The target was the aryl-sulfate sulfotransferase from Labrys.

Target sequence: MKSKVVKRSIVIAGHKTSVSLEDAFWETLKELAAKRDLTLSDVVAEIDATRAQGNLSSAIRLFVLENVRRG

Starting nanobody (VHH), numbered sequentially along the chain: QVQLQESGGGLVQAGGSLRLSCAASGTDVWFLGWGWYRQAPGKQREWVAGIAWNGETKYADFVKGRFTISRDNAKNTVFLQMNSLKPEDTAVYYCNRLVGWGRVPGDPWGKGTQVTVSS

Computed backbone of the complex, before any changes:
Amino acid sequence: MKSKVVKRSIVIAGHKTSVSLEDAFWETLKELAAKRDLTLSDVVAEIDATRAQGNLSSAIRLFVLENVRRG
Amino acid sequence: QVQLQESGGGLVQAGGSLRLSCAASGTDVWFLGWGWYRQAPGKQREWVAGIAWNGETKYADFVKGRFTISRDNAKNTVFLQMNSLKPEDTAVYYCNRLVGWGRVPGDPWGKGTQVTVSS
């Protein structure tokens, strides 16, 4: 499992933003979205819109963790 | 395909309580956030309550502590406990994915469940 954090661009709600994630989190996020026939942008937009604290990258890591634990 | 089935509505006197249920199939209620919305005749659908993917909850100002949203992952069901009901709460209630606090989701709506509060 690669631990390097990679900065990436993603478009959410019509705006370009960047997130910094390890490949494992990024790839898992993509898999979780695809499994449910959702775009990555839709999933990230929901995570971003409902986060009250922290940065988007941290929120995504927690989202992925919770989904793996449940699943 | 996602299917939503709202239930638990009915006729109740002011001050009464109801517990609404939203059973989901084709999706997991814990994956993203979920919300309750309502629409009274001649009015636009409005957000009532939401529970985010991480369990955080928020409510529209008009709720004023009377309603509680929750979910049961094992039953794949979201609930709205409605207490101290007022005639103004009369509406058809819907559940759907949460897209931001108070944002109208783009997914298809279910049939809803009618809540009627008599004075």

All structures and outcomes below were computational predictions, and none was confirmed by experiment.

Methionine in place of Trp30, in the binder's CDR1, scored above the starting design and became the current lead. Like tryptophan, it lay against target Arg70 and kept a backbone hydrogen bond to it, while binder Leu32 gained a contact with target Val43. A large aromatic ring therefore seemed unnecessary here.

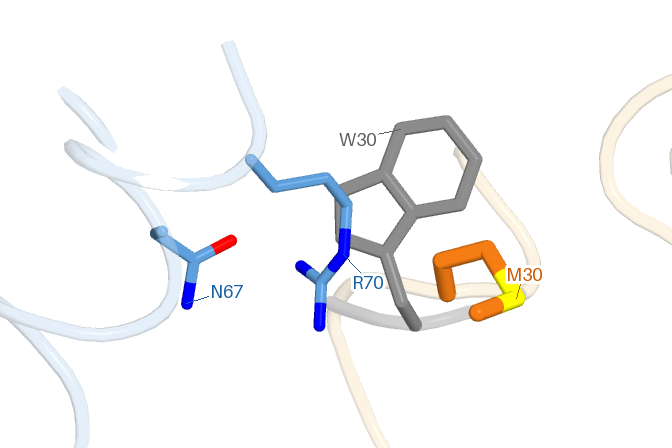
Methionine (orange) in place of Trp30 (gray), with target Asn67 and Arg70 in blue. In every panel, a dashed line is a polar contact in that particular model; a bond that most other predictions lack is treated as absent in the text.

A variant with aspartate in place of Asn54 (CDR2) and lysines in place of Val99 and Arg103 (CDR3) was predicted to bind more tightly and became the current lead. Val99 had only grazed target Ala49, whereas Lys99 rested against target Glu46 and formed a salt bridge, as binder Arg97 now also did. Positions 54 and 103 made no lasting contact. Charge pairing was a plausible cause, although no edit was tested alone.

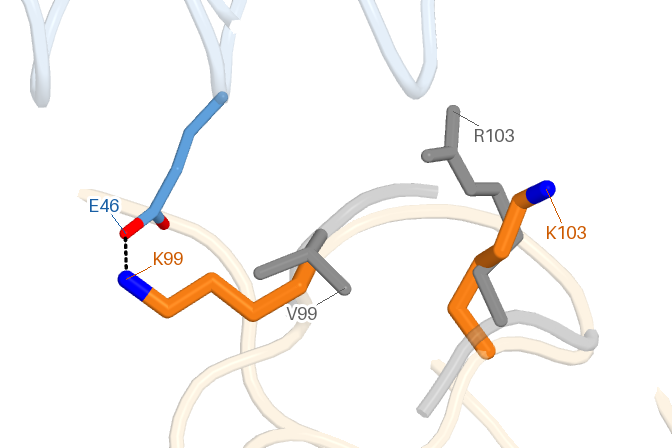
Lysines in place of Val99 and Arg103, with target Glu46.

Lysine in place of Leu98, in CDR3, was predicted to be severely damaging and was discarded. It traded leucine's contact with target Thr50 for a salt bridge to target Glu46, while binder Arg97 lost its own bridge and Lys99 its packing there. The added lysine may have competed with its neighbours for one carboxylate.

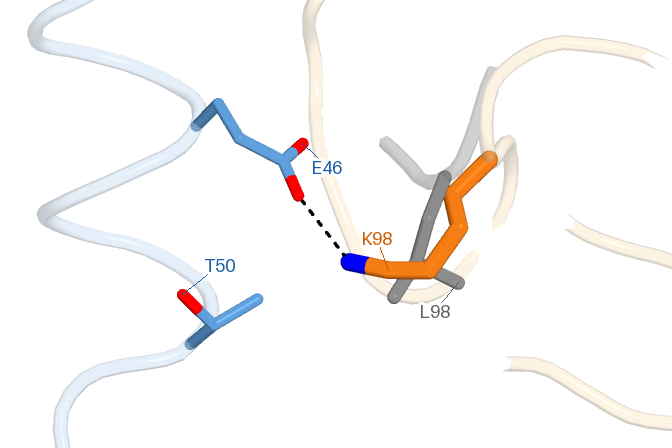
Lysine in place of Leu98, with target Glu46 and Thr50.

Tyrosine in place of Phe31 and phenylalanine in place of Leu32 (CDR1), together with threonine in place of Gly100 (CDR3), scored far below the current lead. Phe31 had nestled among target Leu32, Arg36, Leu38, Val43, Phe63 and Asn67, with binder Leu32 against target Glu46 and Phe63. Larger side chains may have crowded this patch, but the variant could not be placed reliably on the target.

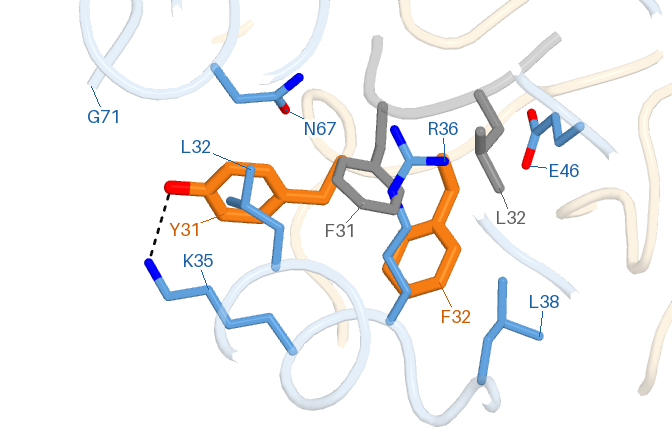
Tyrosine in place of Phe31 and phenylalanine in place of binder Leu32, with target Leu32, Arg36, Leu38, Glu46 and Asn67.

With glutamate in place of Lys99, the binder was predicted to bind more weakly, so lysine stayed. The salt bridge to target Glu46 disappeared, and the new side chain merely brushed target Ala49. This suggested that a positive charge suited the position better than an acid, which Glu46 would repel.

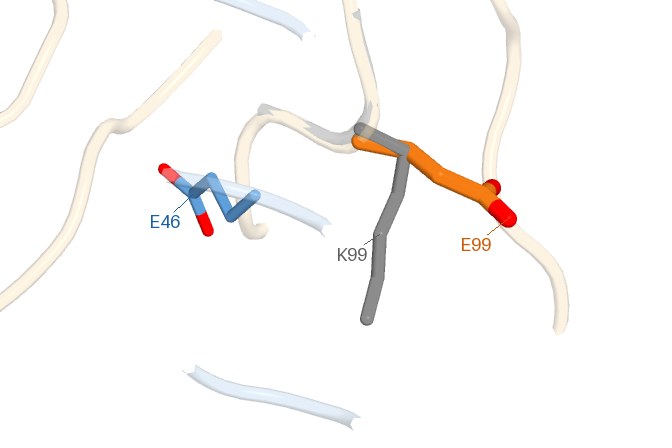
Glutamate in place of Lys99, with target Glu46.

Lysine in place of Gly106, in CDR3, was predicted to be tolerated, scoring about level with the current lead, and was not adopted. Neither residue engaged the target consistently, and the loss of binder Arg97's packing against target Glu46 had no evident cost.

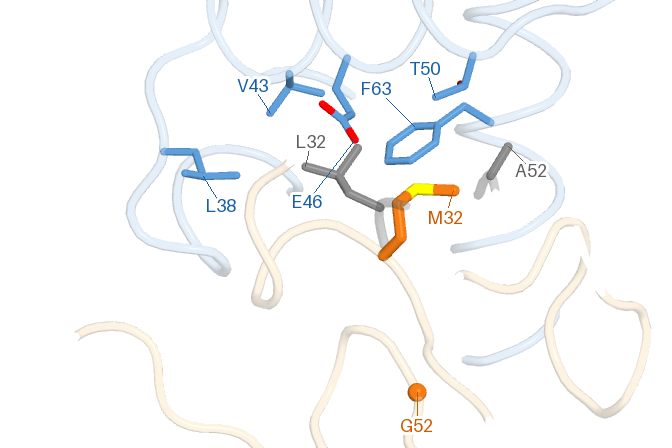
Lysine in place of Gly106, with no target residue near enough to be drawn.

A variant combining methionine in place of Leu32, glycine in place of Ala52 (CDR2) and tyrosine in place of Gly100 scored far below the current lead. Binder Leu32 had contacted target Glu46 and Phe63, and binder Ala52 had rested on target Thr50. No dependable complex emerged, so the loss could not be traced to one edit.

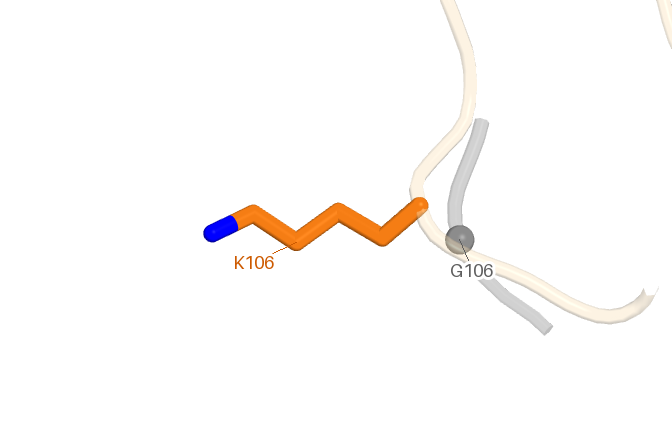
Methionine in place of binder Leu32 and glycine in place of binder Ala52, with target Glu46, Thr50 and Phe63.

Arginine in place of binder Leu32 was predicted to be highly damaging and was dropped. The binding orientation became uncertain. Although target Glu46 offered an opposite charge, a long charged side chain was probably a poor substitute for leucine against the ring of target Phe63.

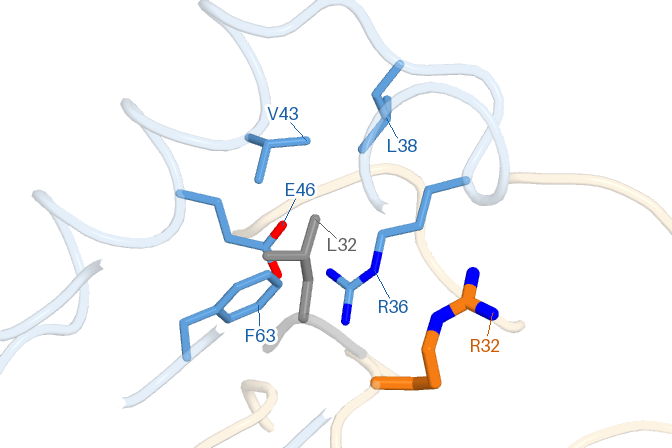
Arginine in place of binder Leu32, with target Leu38, Val43, Glu46 and Phe63.

Histidine in place of Trp34 (CDR1), asparagine in place of Glu56 (CDR2) and lysine in place of Gly106 were together predicted to be advantageous, and this variant became the current lead. Position 56 shifted a glancing contact from target Thr50 to target Ala52, the other two made no stable contact, and binder Arg97 lost its packing against target Glu46. These contacts did not explain the gain.

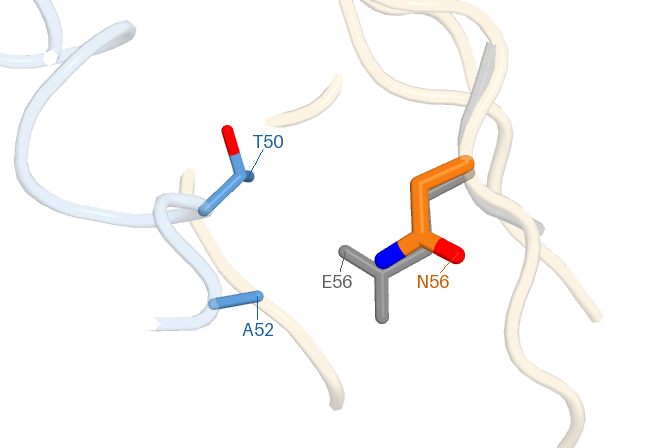
Asparagine in place of Glu56, with target Thr50 and Ala52.

Valine in place of Gly100 scored above the current lead and was carried forward. Like glycine, it only skimmed target Ala49 and Thr50. Elsewhere, binder Gly33 gained a backbone hydrogen bond to target Glu46, while binder Phe31, Leu98 and Lys99 lost packing against target Val43, Thr50 and Glu46, respectively. Valine restricts the backbone more than glycine does, so the benefit may have come through the shape of CDR3.

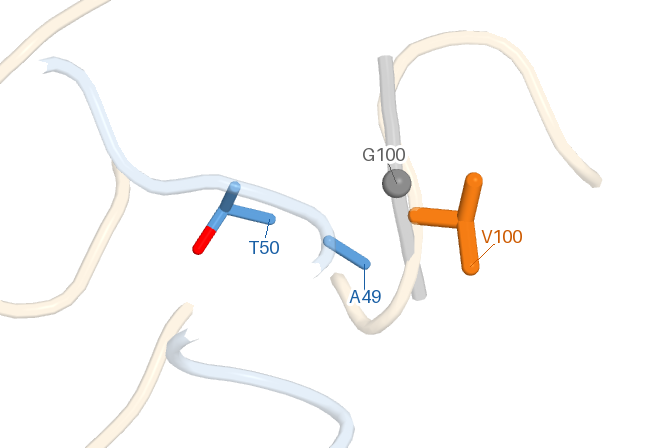
Valine in place of Gly100, with target Ala49 and Thr50.

A variant with tryptophan in place of Phe31 was predicted to bind much more weakly and was set aside. Both rings met target Leu32, Arg36, Leu38, Phe63 and Asn67, so the contacts alone did not account for the loss. The bulkier indole may have fitted the same pocket less well.

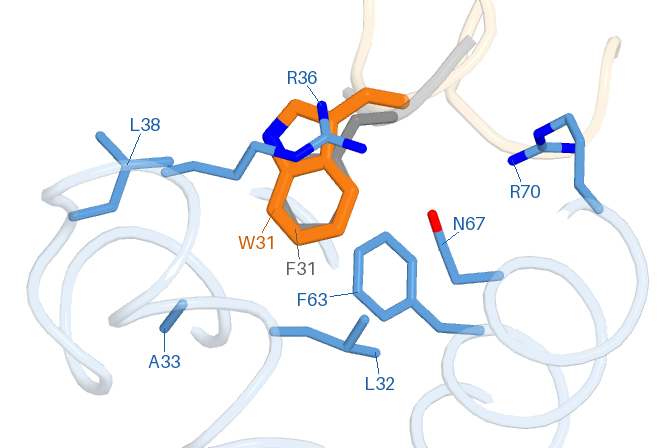
Tryptophan in place of Phe31, with target Leu32, Arg36, Leu38, Phe63 and Asn67.

Glutamine in place of Asp28 (CDR1), tyrosine in place of Phe31 and valine in place of binder Ala52 together scored far below the current lead. Of phenylalanine's partners, tyrosine kept only target Arg36. Position 28 lost faint contacts with target Arg36 and Arg70, while Val52 sat more firmly on target Thr50. A hydroxyl may have been unwelcome in the largely nonpolar pocket, though its effect was not isolated.

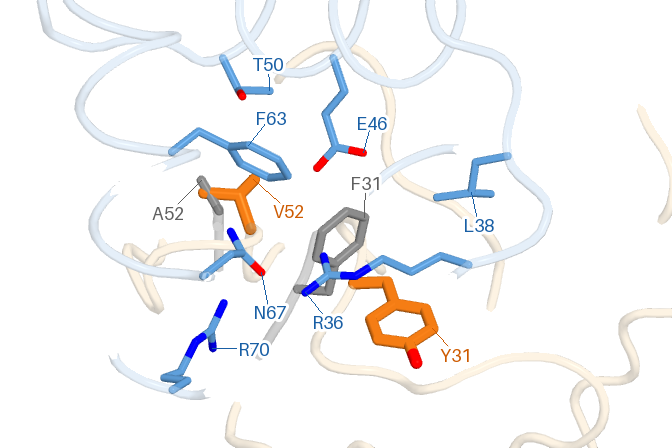
Tyrosine in place of Phe31 and valine in place of binder Ala52, with target Arg36, Leu38, Thr50 and Phe63.

The combination of glycine in place of binder Leu32 and glutamates in place of Asp54 and Trp101 (CDR3) was predicted to be severely damaging and was not kept. In the current lead, Asp54 hydrogen-bonded to target Gln53, and Trp101 lay on target Thr50 and hydrogen-bonded to its backbone. The edits put these contacts and leucine's packing at risk together, and the modelled complex was too uncertain to separate them.

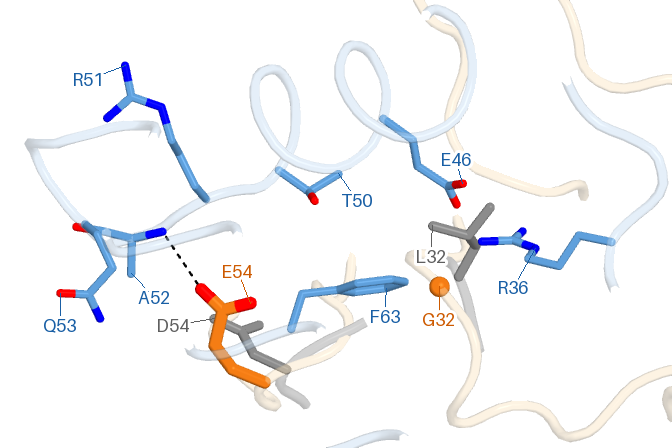
Glycine in place of binder Leu32 and glutamate in place of Asp54, with target Glu46, Thr50, Gln53 and Phe63.

Arginine in place of binder Leu32, retried on the current lead, scored far below it. This time arginine reached target Leu38 and formed salt bridges with target Asp42 and Glu46, but the contact with target Phe63 was gone. New charge pairs apparently could not make up for leucine's nonpolar fit.

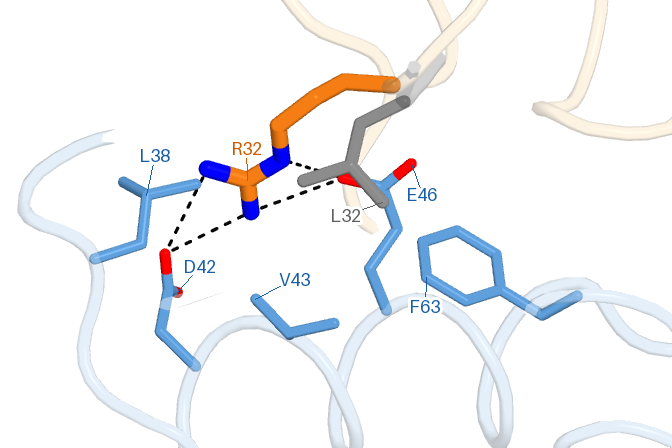
Arginine in place of binder Leu32, with target Leu38, Asp42, Glu46 and Phe63.

With asparagine in place of Phe31, predicted binding was much weaker, and the edit was rejected. Asparagine kept target Asn67 and hydrogen-bonded to target Arg70, but gave up target Leu32, Arg36, Leu38 and Phe63. Binder Met30 also lost its backbone hydrogen bond to Arg70. The small polar side chain probably left the pocket unfilled.

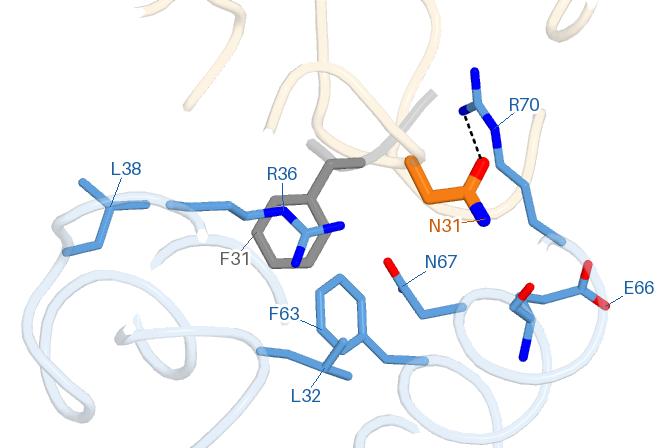
Asparagine in place of Phe31, with target Leu32, Arg36, Leu38, Phe63, Asn67 and Arg70.

Methionine in place of binder Leu32, now tested alone, scored below the current lead. It retained target Glu46 and Phe63 and added target Val43, while binder Asp28 gained a salt bridge to target Arg36. The contacts offered no reason for the decline, although flexible methionine may have been costlier to hold still than branched leucine.

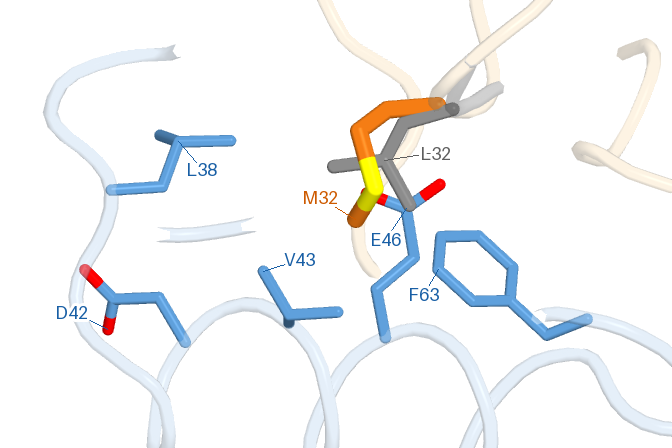
Methionine in place of binder Leu32, with target Val43, Glu46 and Phe63.

A binder carrying glycine in place of Leu32, valine in place of Ala52 and isoleucine in place of Leu98 was predicted to bind far more weakly and was discarded. Positions 52 and 98 had touched the target only lightly, which made the loss of leucine against target Glu46 and Phe63 a likely contributor. No reliable structure was available to check this.

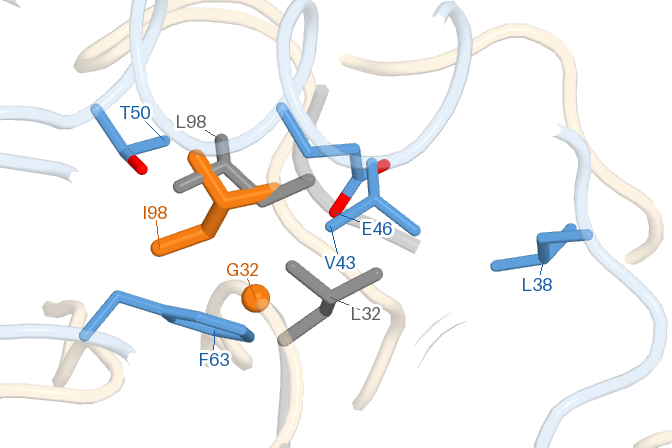
Glycine in place of binder Leu32 and isoleucine in place of Leu98, with target Glu46, Thr50 and Phe63.

Lysine in place of Phe31, tyrosine in place of Trp53 (CDR2) and arginine in place of Val100 together scored far below the current lead. Lysine left the nonpolar pocket, lying against target Asn67 and Arg70 and pairing with target Glu66, and binder Met30 lost its hold on Arg70. Tyrosine kept target Ile47 and Phe63 but exchanged target Leu62 for Arg51, while arginine settled against target Ala49. The vacated pocket echoed earlier losses at position 31, but any of the edits could have contributed.

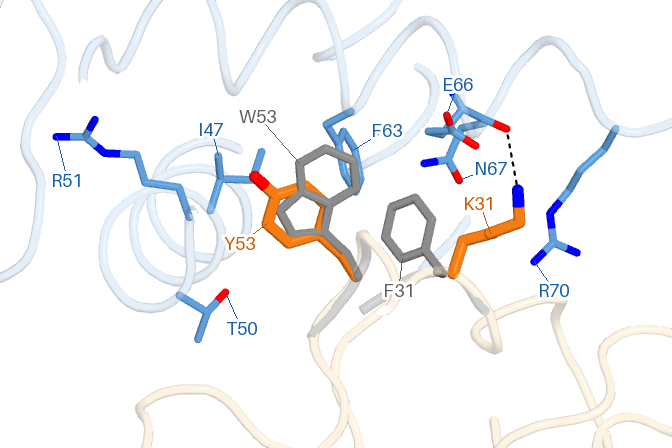
Lysine in place of Phe31 and tyrosine in place of Trp53, with target Ile47, Arg51, Phe63, Glu66 and Arg70.

The best design overall was the variant that introduced Val100, and it scored far above the starting nanobody, with a confidently predicted interface. It also carried Met30, His34, Asp54, Asn56, Lys99, Lys103 and Lys106.

Final sequence: QVQLQESGGGLVQAGGSLRLSCAASGTDVMFLGHGWYRQAPGKQREWVAGIAWDGNTKYADFVKGRFTISRDNAKNTVFLQMNSLKPEDTAVYYCNRLKVWGKVPKDPWGKGTQVTVSS

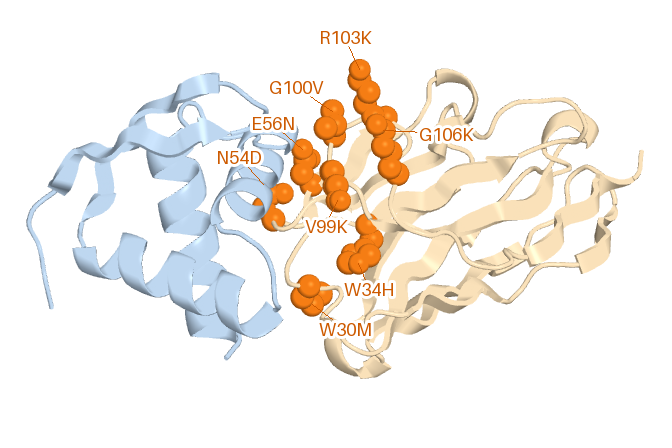
The final complex, with the target in pale blue, the binder in pale orange and the side chains that differ from the start as orange spheres.

The predictions favored a binder that covered the nonpolar helical surface around target Phe63 with Phe31, Leu32 and Trp53. Position 31 did best with phenylalanine, whose plain ring outperformed both a larger ring and a small amide. Position 32 did best with leucine, as methionine was worse and arginine far worse. Nearby, methionine was preferred to tryptophan at position 30, against target Arg70. Binder Trp101 on target Thr50 and binder Asp54 at target Gln53 extended the modelled interface, although they, like Trp53, were never edited alone.

Around target Glu46, the favored arrangement included a salt bridge from binder Arg97 and a backbone hydrogen bond from binder Gly33, with lysine preferred to glutamate at position 99 and valine to glycine at position 100. The predictions argued against a further positive charge at position 98 and against trading the nonpolar fit at positions 31 and 32 for hydrogen bonds or salt bridges.